# Nanobody design against the septin-type G domain of yeast Sporulation-regulated protein 3

The site on this Saccharomyces cerevisiae protein posed a mixed chemical problem: acidic helices lay beside loops rich in aromatic and other nonpolar residues. A binder had to satisfy carboxylates and exposed backbone groups while covering greasy surface. Every structure and binding effect described here was computed, and none was measured.

Target sequence: NGIDFTLMVAGQSGLGKTTFINSLFSTSLIDDDIKENKPIIRYKSIVEGDGTHLNFNVIDTPGFGNNMDNAFTWRTMVNYIDEEIRSYIFQEEQPDRTKMVDNRVHCCLYFLRPSNKGIDTLDVVTMKKLAKRVNLIPVIAKSDLLTKEELKNFKTQVREIIRVQDIPVCFFFGDEVLNATQDIFQKYPFSIIASNEYIFNEKGEKVKGRQYKWGAVDIENEKYCDFKILQKTIFDWNLIDLVESTEDYYEKCRSEMLRT

Starting nanobody: QVQLVESGGGLVQAGGSLRLSCAASGRIGRSYRMGWFRQAPGKERESVAAISGSGSRTHYADSVKGRFTISRDNSKNTVYLQMNSLKPEDTAVYYCAAINLHWTGREDDNIYWGQGTQVTVSS

Numbering runs sequentially along each chain and follows no antibody scheme. All replacements were in the binder, and each mutant was compared with the reference, the best design up to that point.

1. In S56N/G105K, the original CDR2 serine had hydrogen-bonded to target E244, and the CDR3 glycine had grazed target I162 and R163. The pair appeared to compromise predicted binding and was dropped. K105 lay against target D166, but N56 lost the hydrogen bond. That loss may have mattered, though the replacements were not separated.

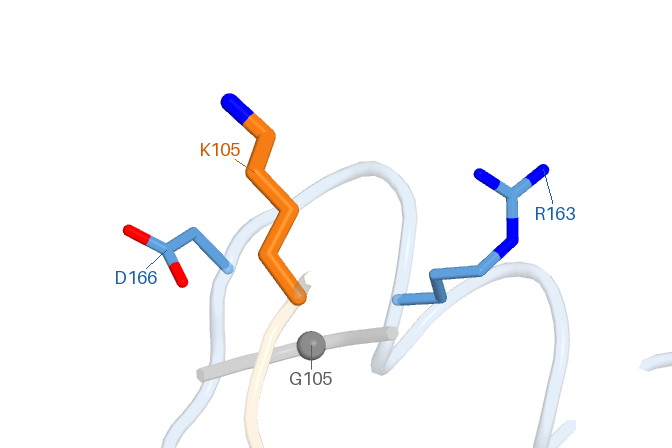
G105K near target R163 and D166, with the old binder laid onto the new pose (old side chain gray, new orange, target blue). In every panel, a dashed line is a polar contact in that particular model; the text goes by what most predictions agree on, which may be fewer bonds.

2. R33F replaced a CDR1 arginine that formed a salt bridge with target D241 and a hydrogen bond to the backbone of target W237. The mutant was predicted to be on par with the reference, which stayed. F33 rested on target V177, so nonpolar contact may have offset the lost polar bonds.

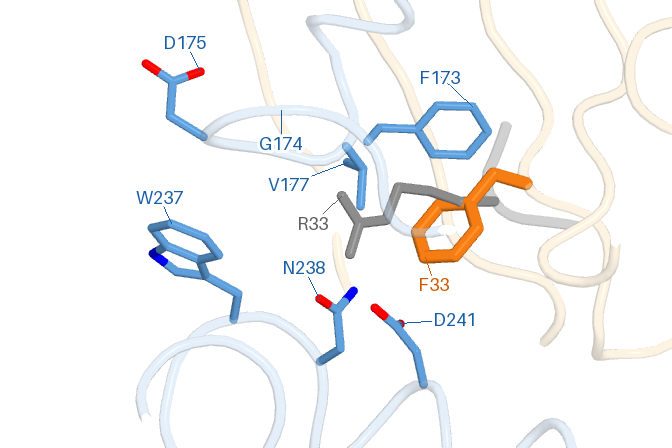
R33F with target residues including V177, W237 and D241.

3. H102L removed a CDR3 histidine that hydrogen-bonded to target N135 and Y249 and touched target C170. The result was modelled as about as tight a binder as the reference and was not adopted. Leucine only brushed these residues, suggesting that the histidine's bonds added little net benefit.

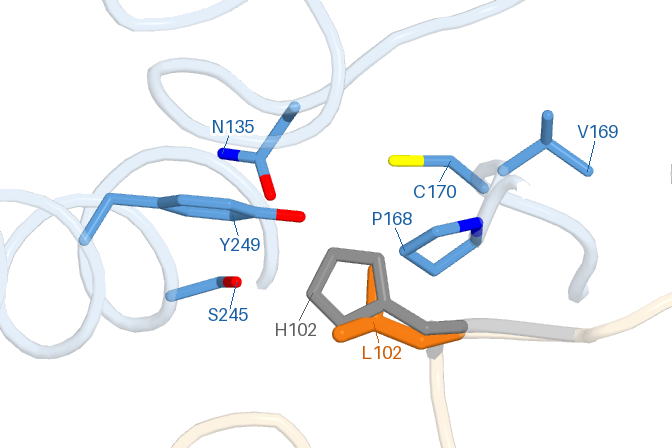
H102L with target residues including N135, C170 and Y249.

4. S52D/S56G/N100L replaced two serines hydrogen-bonded to target E244 and an asparagine that skimmed target F171. The computed effect on binding was negative, and the reference stood. Both hydrogen bonds disappeared, while L100 remained marginal. Exchanging donors for a carboxylate and a glycine probably suited this acidic patch poorly.

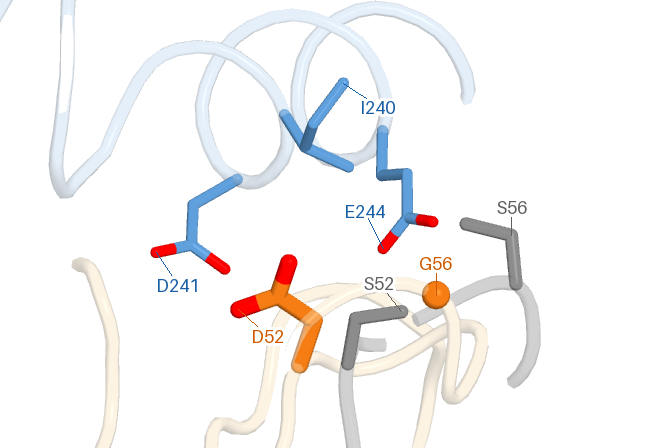
S52D/S56G with target I240, D241 and E244.

5. N100Y/L101P/G105N/R106Q altered CDR3. L101 had nestled against target C170, F172, D241 and L242 and paired backbone to backbone with target F171, whereas the other three made only glancing contacts. With these in place, the binder was predicted to bind far worse and was discarded. It could not be placed reliably on the target. Proline lacks an amide hydrogen and may have broken the backbone pairing, but it was not tested alone.

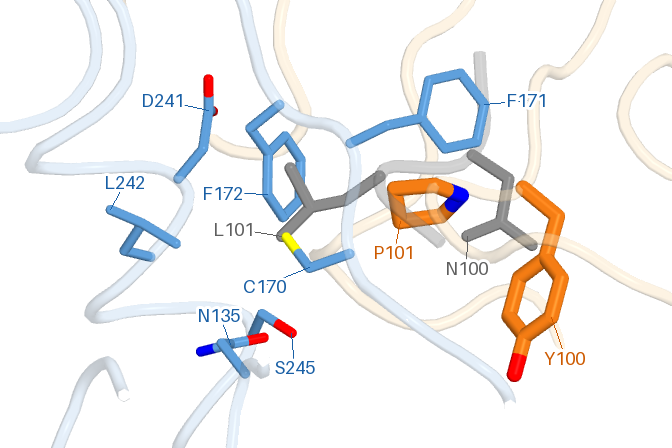
L101P/N100Y with target residues including C170, F171 and F172.

6. A50S changed a CDR2 alanine with no persistent target contact. It appeared to boost predicted binding, and the mutant became the reference. Serine made no persistent contact either, and a few contacts elsewhere faded, so the contacts did not explain the gain.

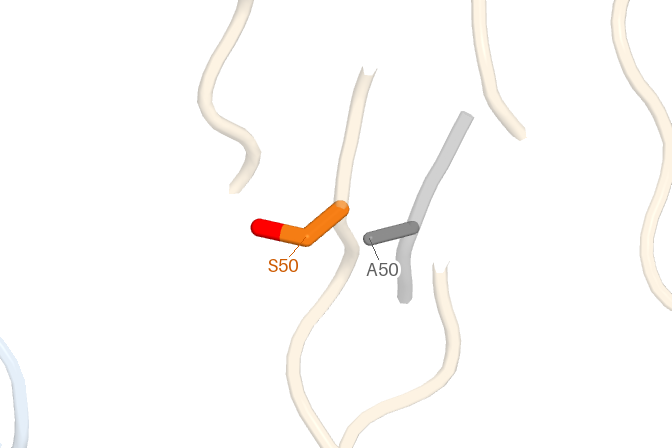
A50S, with no target residue close enough to be drawn.

7. In R30Y/N100H/R106Y/E107P, R30 had formed a salt bridge with target D248, N100 had no regular partner, R106 had leaned on target R163, and E107 had touched target F185 and hydrogen-bonded to target Q186. Predicted binding was level with the reference, so the set was not kept. Y30 retained a backbone hydrogen bond to D248, Y106 gained a hydrogen bond to R163, P107 still touched F185, and H100 remained unengaged. New bonds, including those from binder S31 to D248, may have balanced the lost ones.

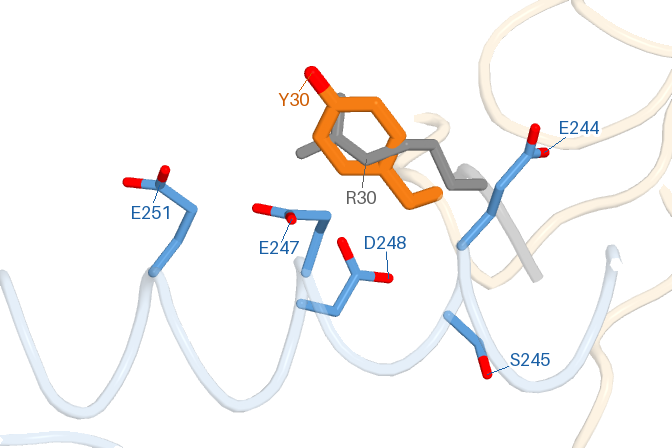
R30Y with target residues including E247, D248 and E251.

8. R57Y/E107P replaced an arginine lying against target I240, along with the same glutamate beside target F185 and Q186. This gave a tighter predicted binder, which became the reference. Y57 and P107 kept the contacts with I240 and F185, respectively, although binder S56 lost its bond to target E244. Uncharged rings plausibly suited these nonpolar partners, but neither replacement could be credited alone.

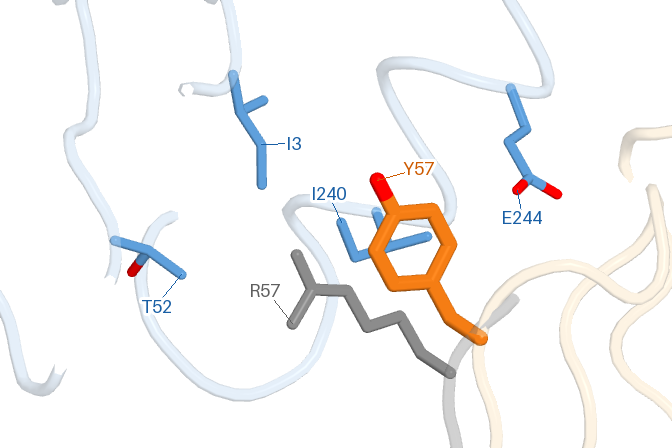
R57Y with target residues including I240 and E244.

9. In R30Y/S54G/R106Y, R30 had contacted target E247 and D248, S54 had bonded to target E244 through both backbone and side chain, and R106 had sat near the like charge of target R163. The modelled effect was positive, and all three were carried forward. The tyrosines preserved their positions' contacts, G54 kept the backbone bond, and binder S56 engaged E244 again. Relief of charge repulsion may have helped. However, both tyrosines had appeared in neutral mutant 7, so the glycine or the changed background may also have mattered.

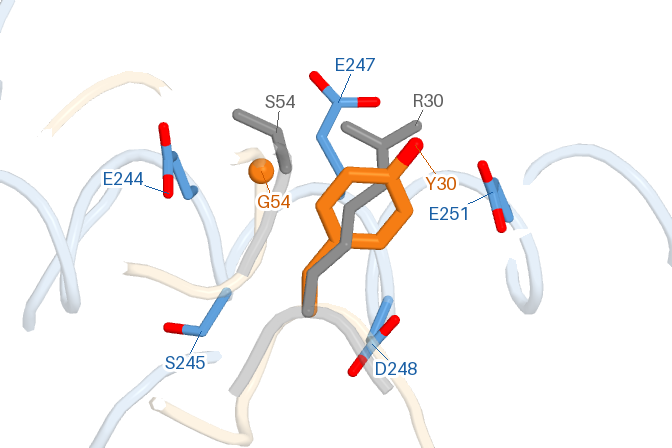
R30Y/S54G with target residues including E244, E247 and D248.

10. S56P replaced the serine whose backbone and hydroxyl both now bonded to target E244. With proline in place, the binder was expected to bind far worse, and the reference stayed. P56 hardly reached E244. Proline can donate neither bond and restricts the backbone, so it probably disrupted the loop around this carboxylate.

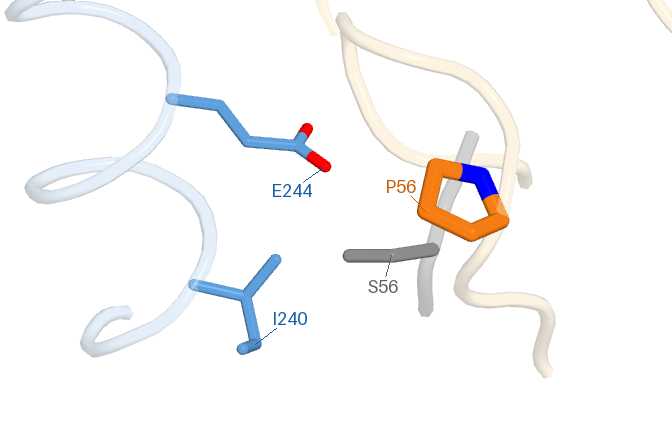
S56P with target I240 and E244.

11. I99L/N100H/L101N/D108G reworked CDR3. I99 had touched target F173 and V177, N100 had skimmed F173, L101 had combined nonpolar contacts with backbone pairing to target F171, and D108 had hydrogen-bonded to target Q182. The set appeared to improve predicted binding and became the reference. L99 met target F172, F173 and L178, while N101 kept the pairing and added a hydrogen bond to target N135. H100 and G108 made only slight contact. A closer fit at 99 and 101 was plausible, but no replacement was isolated.

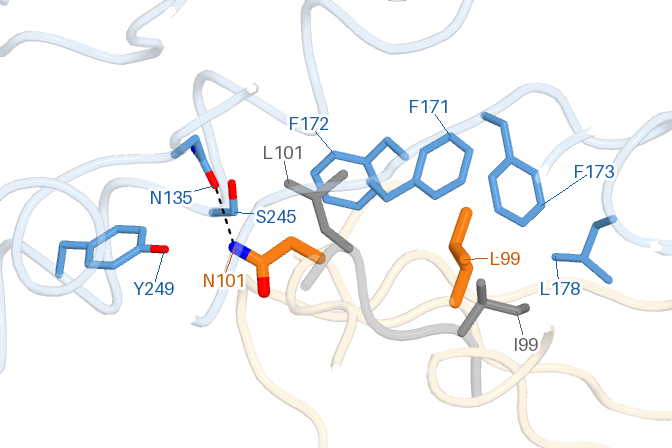
L101N/I99L with target residues including N135, F171, F172 and L178.

12. S50R replaced a serine that by now hydrogen-bonded to target D175. The mutant was predicted to be far inferior to the reference and was rejected. R50 formed a salt bridge with D175, but binder R33 lost its own, and binder R45 lost its bonds to target N179. The long side chain probably crowded a position suited to a small one.

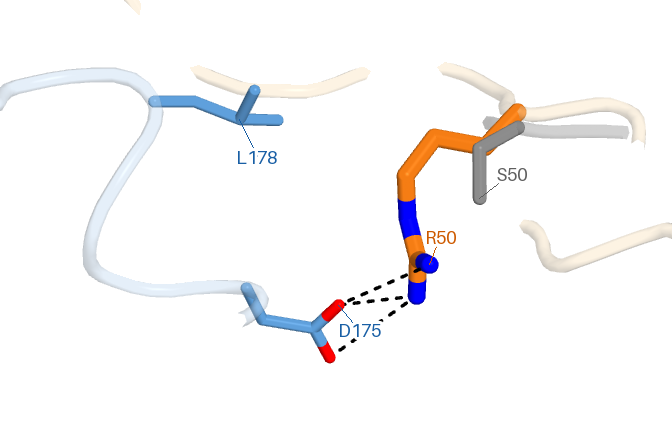
S50R with target D175 and L178.

13. G105K/Y106A replaced a glycine whose backbone bonded to target R163 and a tyrosine resting against it. The result was a far looser predicted binder, so the reference stood. K105 only grazed R163, and A106 lost steady contact. Removing the ring and placing a positive charge nearby could both have hurt. G105K had also featured in unfavorable mutant 1, but never alone.

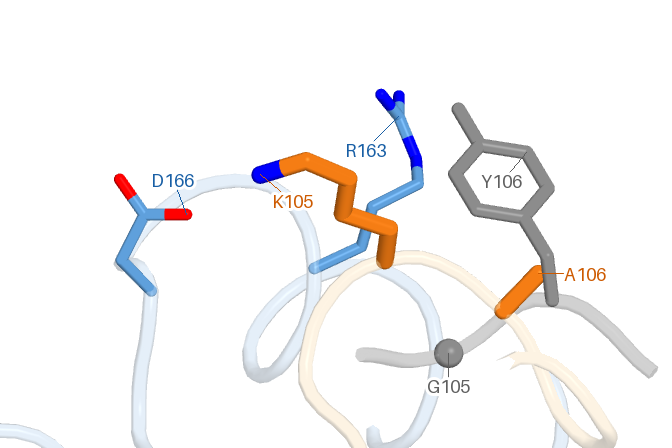
G105K/Y106A with target R163 and D166, the old binder laid onto the new pose.

14. R33K replaced the arginine that now formed salt bridges with target D175 and D241. The computed effect was neutral, and arginine was retained. Lysine reproduced both bridges. Since phenylalanine had been tolerated in an earlier background, this position seemed permissive.

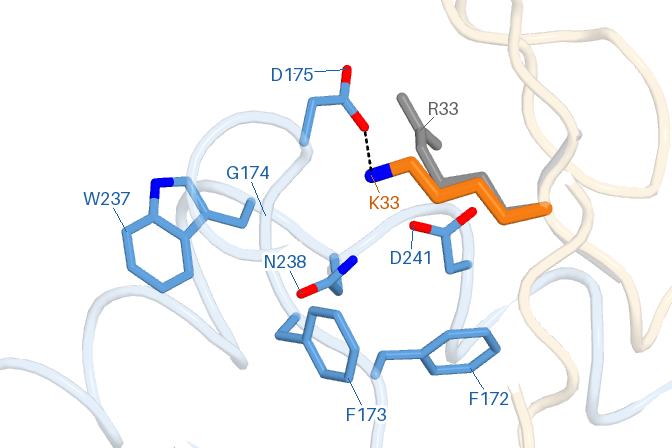
R33K with target residues including D175 and D241.

The best design was mutant 11, which accumulated R30Y, A50S, S54G, R57Y, I99L, N100H, L101N, R106Y, E107P and D108G. It was predicted to bind far better than the start, with a confidently modelled interface.

Final sequence: QVQLVESGGGLVQAGGSLRLSCAASGRIGYSYRMGWFRQAPGKERESVASISGGGSYTHYADSVKGRFTISRDNSKNTVYLQMNSLKPEDTAVYYCAALHNHWTGYPGDNIYWGQGTQVTVSS

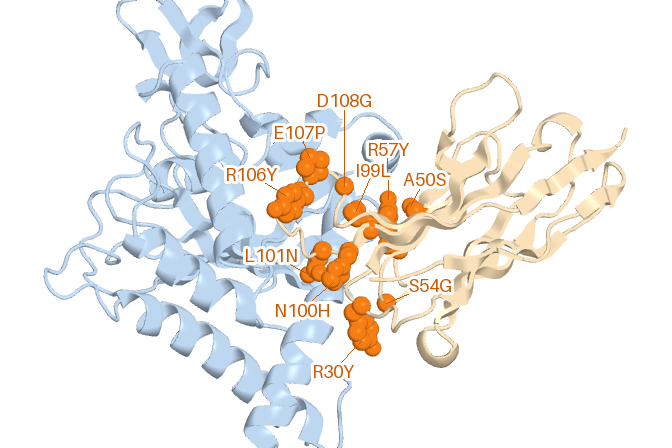
The final complex, with the target pale blue, the binder pale orange and side chains differing from the start as orange spheres.

The predictions favored a CDR3 that paired its backbone with target V169 and F171 through binder W103 and N101, while L99, W103, P107 and I111 covered the nonpolar surface around target F171 to F173, L178 and F185. W103 and I111 were never varied, so their roles were inferred from contacts alone. The favored designs surrounded target E244 with backbone and hydroxyl donors from binder positions 52 to 54 and 56. They also offered a small hydroxyl at 50 to target D175, and tyrosines at 30, 57 and 106 to target D248, I240 and R163, respectively. Positions 33 and 102 tolerated the alternatives tried. The predictions argued against arginine at 50 and proline at 56 and, less certainly, against aspartate at 52, proline at 101, lysine at 105 and removal of the ring at 106.